# Substitutions in a Three-Helix Minibinder against a Pseudomonas DUF2383 Protein

The target is a DUF2383 domain-containing protein from Pseudomonas. Its chosen site poses a mixed chemical problem: a largely nonpolar surface, built from helices and loops, is interrupted by a positive charge and by backbone groups that can accept or offer hydrogen bonds. A binder has to cover the greasy parts without stranding polar groups. All structures and binding outcomes described here are computed predictions; none has been measured.

Target sequence: MNAPQTLYRISHPLRISRYGAHISLSTAARIDVIDALTQTLRTTVSIQAQLECIEKKLHNVSFRPVQQMFCRLARANANYTRFLVTGIADLGGYTQAEGLYSLSGATETQCFADCLADICRGMRQLQVADAMLREFRECAIANKDPASKRLFEECTRRNAQFLSLIKNNLSHE

Starting binder, 73 residues: SPLVEFIRERLRKLKRMVKAGEPKELILGHIMDAAEEIQKRIKAAKEKKEPLKAYKKFLKYARKVLQAMYGGN

On the target, V61 and F63 lie in a loop, V66, M69 and F70 on the helix that follows, and F112 and L116 on another helix. K57 supplies the positive charge. The binder meets this surface mainly with helices 2 and 3. In the starting model, binder L28 and M32 cover nonpolar target residues, D33 hydrogen-bonds to the target backbone, and E36 forms a salt bridge with target K57.

## 1. Mutant A20E, R63F

This mutant combines A20E on binder helix 1 with R63F on helix 3. It is more likely to bind than the starting design, by the model, and becomes the current lead. Binder residue 20 has no steady target contact before or after. At position 63, the arginine lies against target F63; the new phenylalanine touches both V61 and F63 of the target. An uncharged aromatic ring plausibly suits these nonpolar neighbors better than a charged side chain. Because the substitutions come together, however, the gain cannot be assigned to R63F alone.

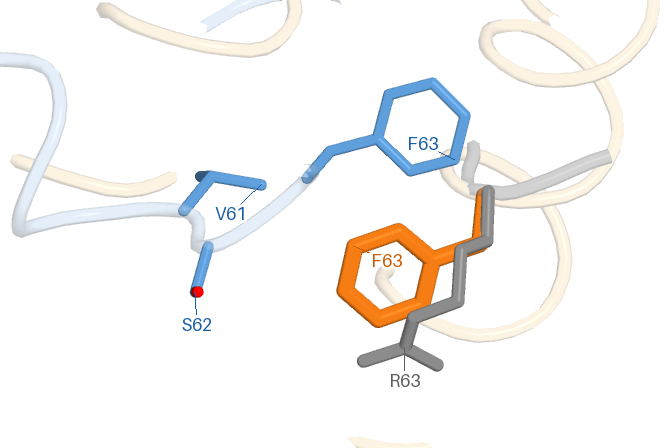
Close-up of binder R63F, with the old side chain gray, the new one orange, and target residues V61, S62 and F63 blue. In every panel, a dashed line is a polar contact in that particular model; the text counts only contacts that most of the models share.

## 2. Mutant L66E

L66E, on binder helix 3, is predicted to impair binding severely, so the current lead stays. The leucine rests against target F63. The glutamate reaches more of the target, touching F63, P65 and V66 and hydrogen-bonding to the backbone of V66. Binder I31 and M32 also gain contact with target F63, while binder F63 loses V61. More contacts therefore do not mean better predicted binding here. A likely reason is the cost of placing a negative charge among nonpolar side chains.

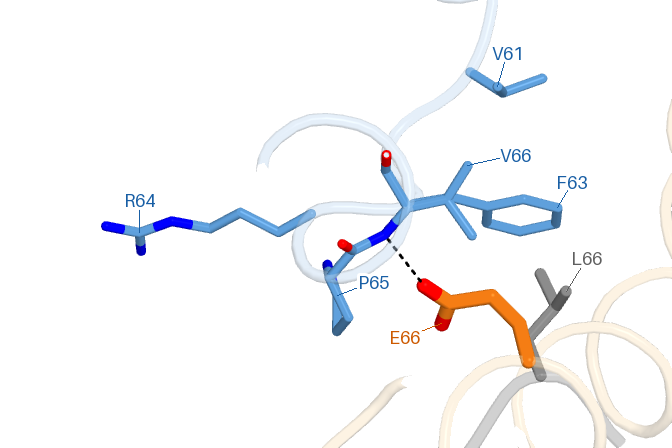
Close-up of binder L66E, showing target residues V61, F63, R64, P65 and V66.

## 3. Mutant F63W, Y70K

F63W and Y70K both fall on binder helix 3, and together they are computed to be strongly unfavorable. The current lead is retained. Before the change, binder F63 covers target V61 and F63, and Y70 covers V66 and M69. The mutant's predicted placement is too uncertain for new contacts to be read. Lysine's positive charge is a poor match for the nonpolar pair beneath position 70, which may contribute, but the effect of the larger tryptophan cannot be separated from it.

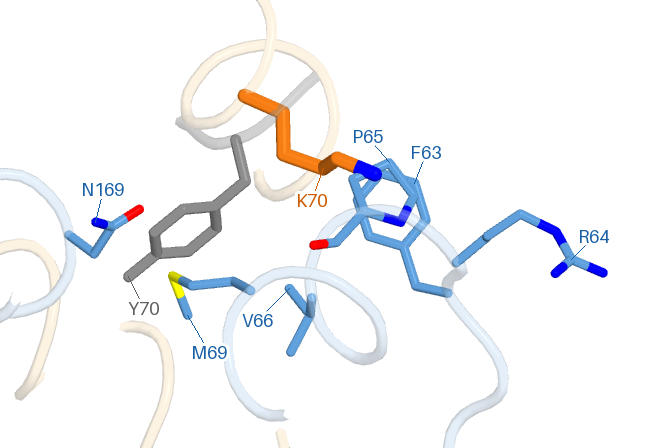
Close-up of binder Y70K, laid onto the earlier design's pose, with target residues F63, R64, P65, V66, M69 and N169.

## 4. Mutant F63L

With F63L as the only substitution, predicted binding is greatly reduced, and the current lead does not change. The phenylalanine touches target V61 and F63; the leucine keeps F63 but loses V61. Leucine is still nonpolar, so polarity is not the issue. Its smaller, non-aromatic side chain probably covers this patch less fully, although one lost contact seems modest beside so large a predicted drop.

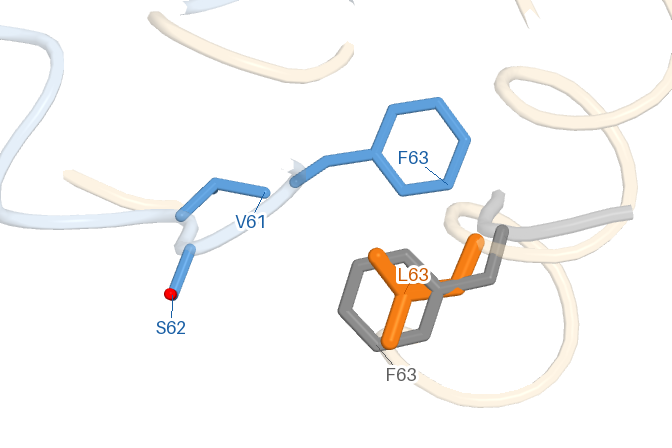
Close-up of binder F63L, showing target residues V61, S62 and F63.

## 5. Mutant D33M, L66M

This mutant places methionine at two binder positions, D33 on helix 2 and L66 on helix 3. It is far less likely to bind, by the model, and is not carried forward. In the current lead, D33 touches target C111 and F112 and hydrogen-bonds to the backbone of F112 and A113, while L66 lies against target F63. No trustworthy arrangement emerges for the mutant. Methionine cannot replace the charged, hydrogen-bonding role of aspartate, a plausible source of loss, but the share due to L66M remains unknown.

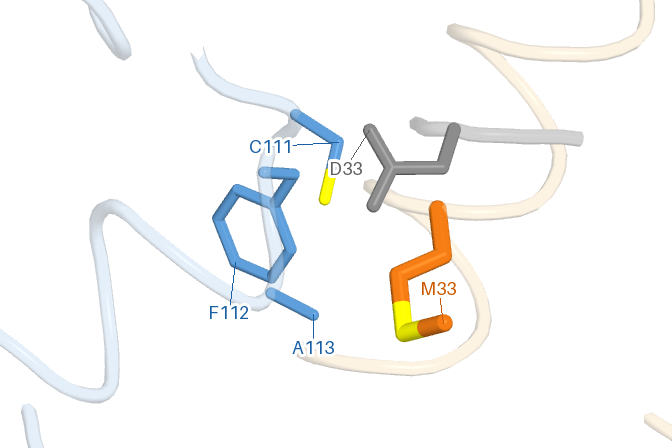
Close-up of binder D33M, showing target residues C111, F112 and A113.

## 6. Mutant G29E, Y70W

G29E on binder helix 2 and Y70W on helix 3 are, as a pair, predicted to be highly damaging; the current lead stands. G29 makes only slight contact with target F112, A113 and L116, and Y70 covers V66 and M69. The model does not settle on a dependable pose for the mutant. Glutamate adds both bulk and charge where glycine sits close to the target, a possible cause of the loss. Tryptophan keeps an aromatic ring at position 70 but is larger, and its own effect is not isolated.

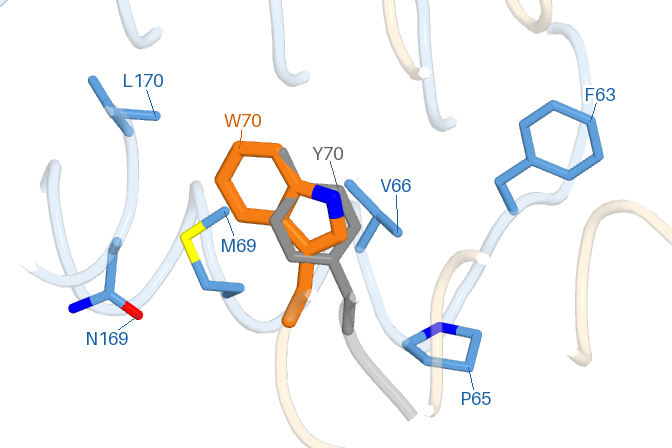
Close-up of binder Y70W, showing target residues F63, P65, V66, M69, N169 and L170.

## 7. Mutant L28E, Q67E

Here L28E on binder helix 2 joins Q67E on helix 3, and the predicted binding is much reduced. Neither substitution enters the current lead. L28 sits among target V66, F70, F112 and L116, an entirely nonpolar group, while Q67 touches target F63. The mutant's contacts cannot be read with confidence. Charge at position 28 would be poorly matched to its surroundings and is a reasonable suspect, though Q67E also adds a negative charge and may share the blame.

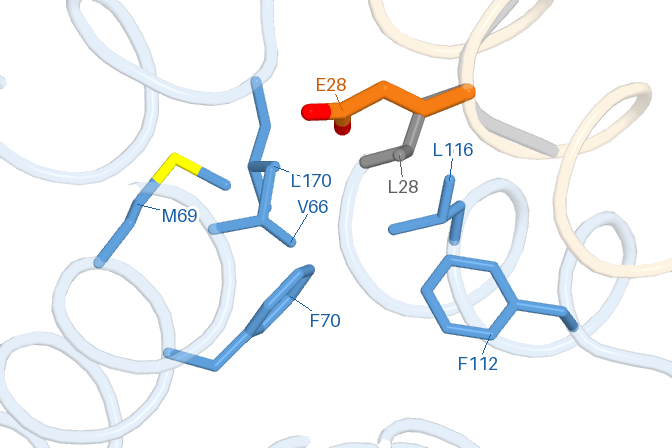
Close-up of binder L28E, laid onto the earlier design's pose, with target residues V66, M69, F70, F112, L116 and L170.

## 8. Mutant D33N

D33N is a single, nearly size-neutral substitution on binder helix 2, yet it is computed to be very unfavorable. The current lead keeps its aspartate, which touches target C111 and F112 and hydrogen-bonds to the backbone of F112 and A113. No reliable pose shows what asparagine does instead. Since asparagine is similar in size and still polar, the lost negative charge is the likeliest explanation.

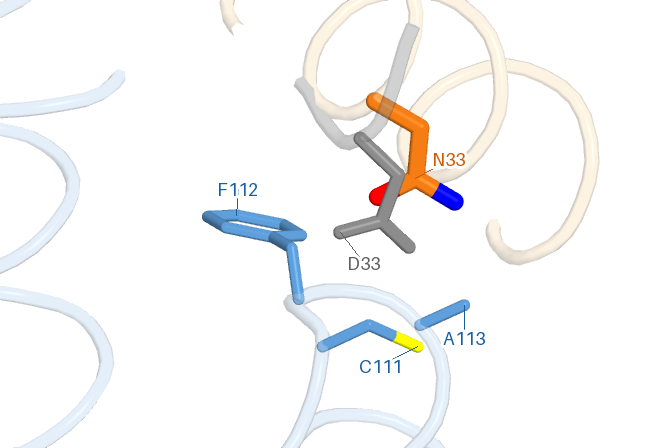
Close-up of binder D33N, showing target residues C111, F112 and A113.

## 9. Mutant M32Y

M32Y, on binder helix 2, is predicted to improve binding, and the mutant becomes the current lead. Methionine covers target L58, V61 and F112. Tyrosine keeps all three, adds V66, and hydrogen-bonds through its side chain to the backbone of V61. Elsewhere, binder Y70 gains a hydrogen bond to the backbone of target N169. Tyrosine probably helps by joining an aromatic surface to a polar group, serving both the nonpolar residues and the exposed backbone.

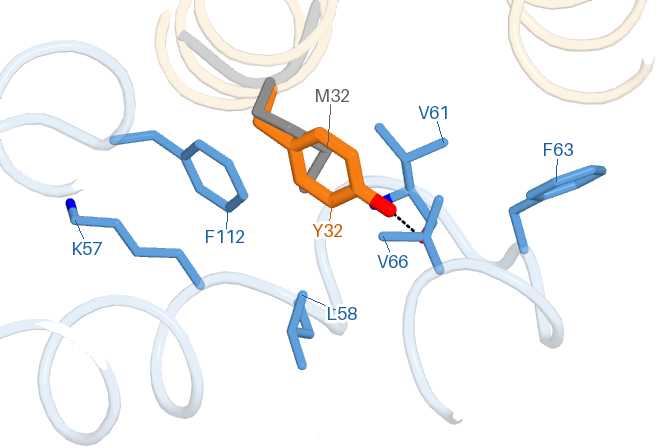
Close-up of binder M32Y, showing target residues K57, L58, V61, F63, V66 and F112.

## 10. Mutant Y32M, D33Y

Y32M and D33Y change neighboring positions on binder helix 2, and the pair is much less likely to bind, by the model. The current lead retains Y32 and D33. Y32 contributes its nonpolar contacts and the hydrogen bond to the backbone of target V61; D33 contributes its hydrogen bonds to the backbone of F112 and A113. The mutant has no dependable pose. Y32M alone would only restore the previous lead, so D33Y, which removes the negative charge, probably accounts for much of the loss.

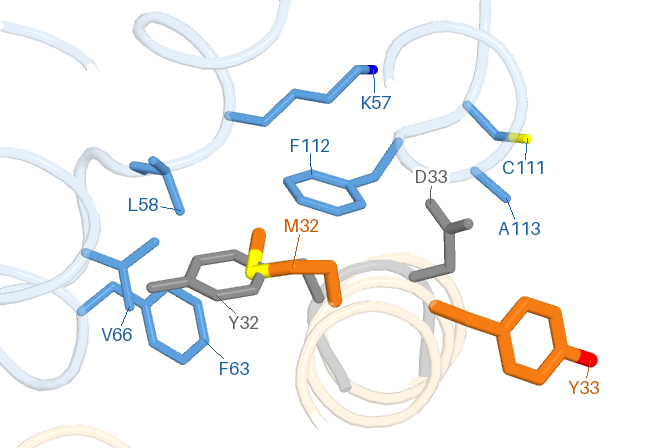
Close-up of binder Y32M and D33Y, showing target residues K57, L58, F63, V66, C111, F112 and A113.

## 11. Mutant F63L

F63L returns, now on a binder carrying Y32, and this time it is predicted to be tolerated, with binding about the same. The current lead keeps F63. As before, the leucine holds target F63 but gives up V61. The local contact change matches the earlier one, so it does not explain the different outcome; the strengthened contacts of Y32 may make the binder less dependent on position 63.

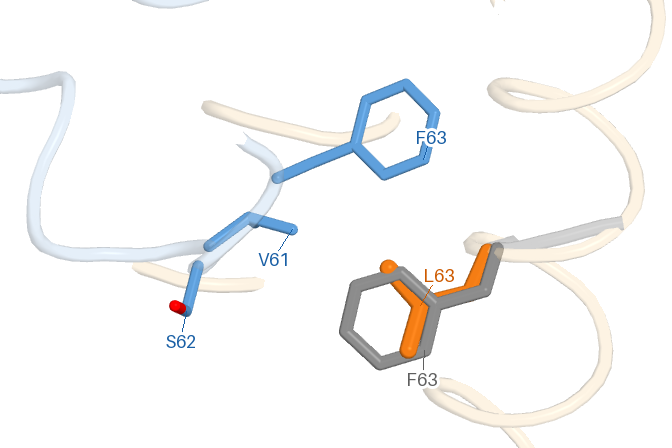
Close-up of binder F63L, showing target residues V61, S62 and F63.

## 12. Mutant E36M, L66I

E36M on binder helix 2 and L66I on helix 3 are together predicted to impair binding badly, leaving the current lead in place. E36 forms a salt bridge with target K57 and touches N60; methionine touches both but cannot form the salt bridge. I66 keeps target F63 and adds P65 and V66. Meanwhile, Y32 loses its hydrogen bond to the backbone of V61, and binder F63 loses V61. The loss of polar interactions may outweigh the added nonpolar contact, but the two substitutions cannot be judged separately.

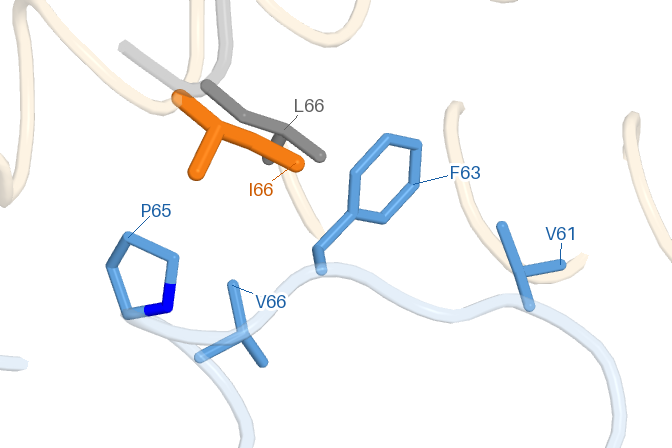
Close-up of binder L66I, showing target residues V61, F63, P65 and V66.

## 13. Mutant F63I

For F63I, on binder helix 3, predicted binding is essentially unchanged, and the current lead is kept. Isoleucine still touches target F63 but not V61, and Y32 loses its hydrogen bond to the backbone of V61. Like leucine, isoleucine is nonpolar, which may be enough at this position once Y32 is present.

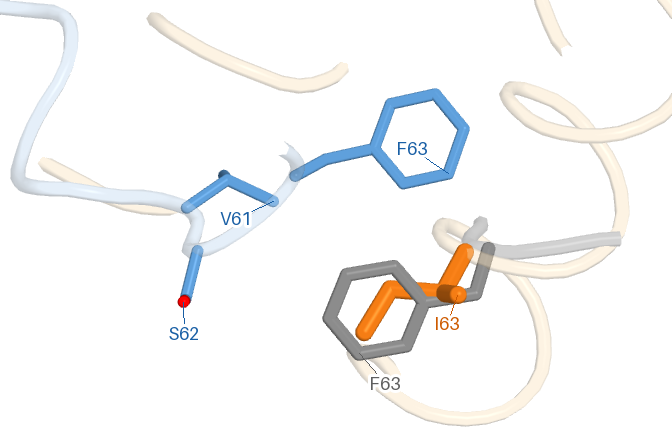
Close-up of binder F63I, showing target residues V61, S62 and F63.

## 14. Mutant E25H

E25H, near the start of binder helix 2, is computed to be neutral, so the current lead stays as it is. Glutamate touches target L116 and C120. Histidine keeps both, adds L170, and hydrogen-bonds to the L170 backbone through both its side chain and its own backbone. The contacts do not explain why these additions bring no predicted gain.

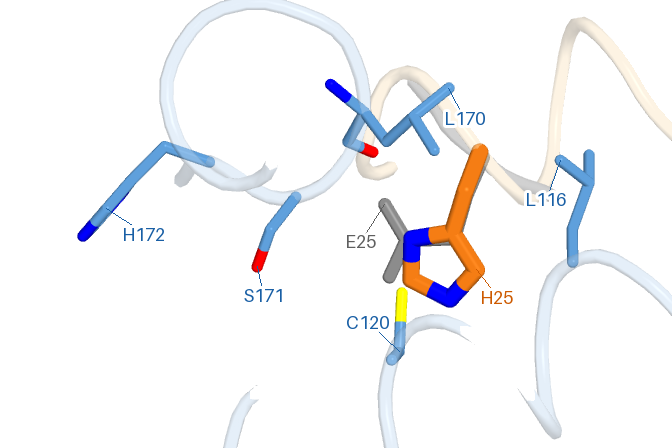
Close-up of binder E25H, showing target residues L116, C120, L170, S171 and H172.

## 15. Mutant E36Y

E36Y, on binder helix 2, leaves predicted binding about the same, and the current lead is not replaced. Glutamate pairs with target K57 and touches N60; tyrosine keeps only N60. Y32 exchanges its side-chain hydrogen bond to the backbone of V61 for one from its own backbone to N60. That new bond may partly offset the lost salt bridge.

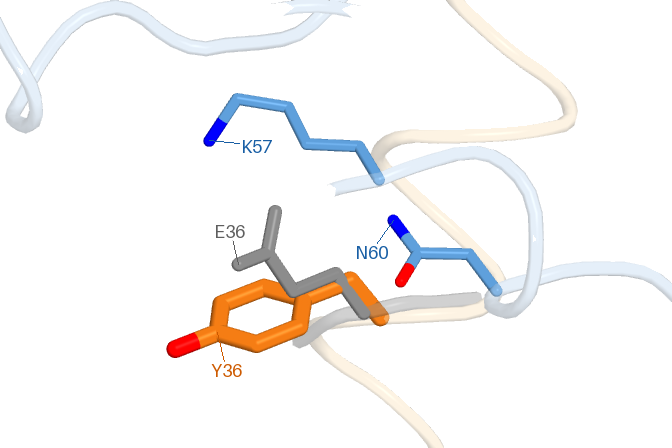
Close-up of binder E36Y, showing target residues K57 and N60.

## The final design

The best design overall is the mutant from section 9, carrying A20E, R63F and M32Y. It is far more likely to bind than the starting design, by the model, and its interface is predicted with confidence.

Final binder: SPLVEFIRERLRKLKRMVKEGEPKELILGHIYDAAEEIQKRIKAAKEKKEPLKAYKKFLKYAFKVLQAMYGGN

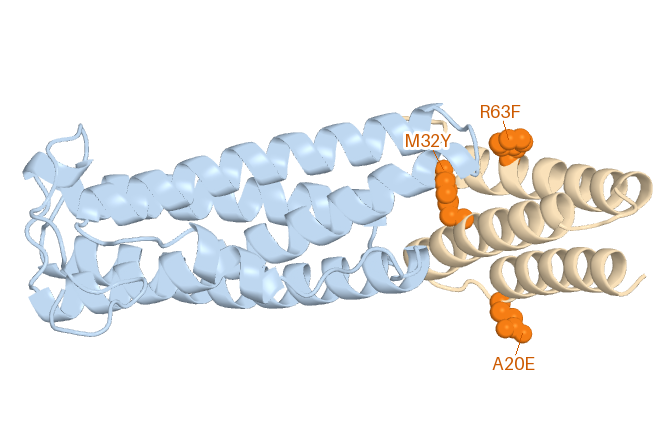
The whole final complex, with the target pale blue, the binder pale orange, and side chains that differ from the start shown as orange spheres.

## What this target wants from a binder

The predictions favor a binder whose helix 2 combines nonpolar cover with well-placed polar groups. Position 32 is best served by tyrosine, which covers target L58, V61, V66 and F112 and also reaches the backbone. Position 33 calls for aspartate: asparagine alone is predicted to be very damaging, and methionine and tyrosine fare badly in combinations. At position 28, leucine suits the nonpolar pocket, and glutamate is a doubtful choice, though it was tested only alongside Q67E.

On helix 3, position 66 favors leucine. Glutamate alone is strongly unfavorable there, while methionine and isoleucine appear only in failing pairs. Position 63 wants a nonpolar side chain; phenylalanine matters more when residue 32 is methionine, and leucine or isoleucine is tolerated beside Y32. Tyrosine at position 70 is the safest choice, since lysine and tryptophan both occur in unfavorable pairs.

Positions 25 and 36 are more forgiving: histidine and tyrosine, respectively, are predicted to be neutral, so the salt bridge to target K57 looks useful but not essential. Above all, the predictions advise against putting charge into the nonpolar patch, removing it from D33, or judging a substitution by its number of contacts alone.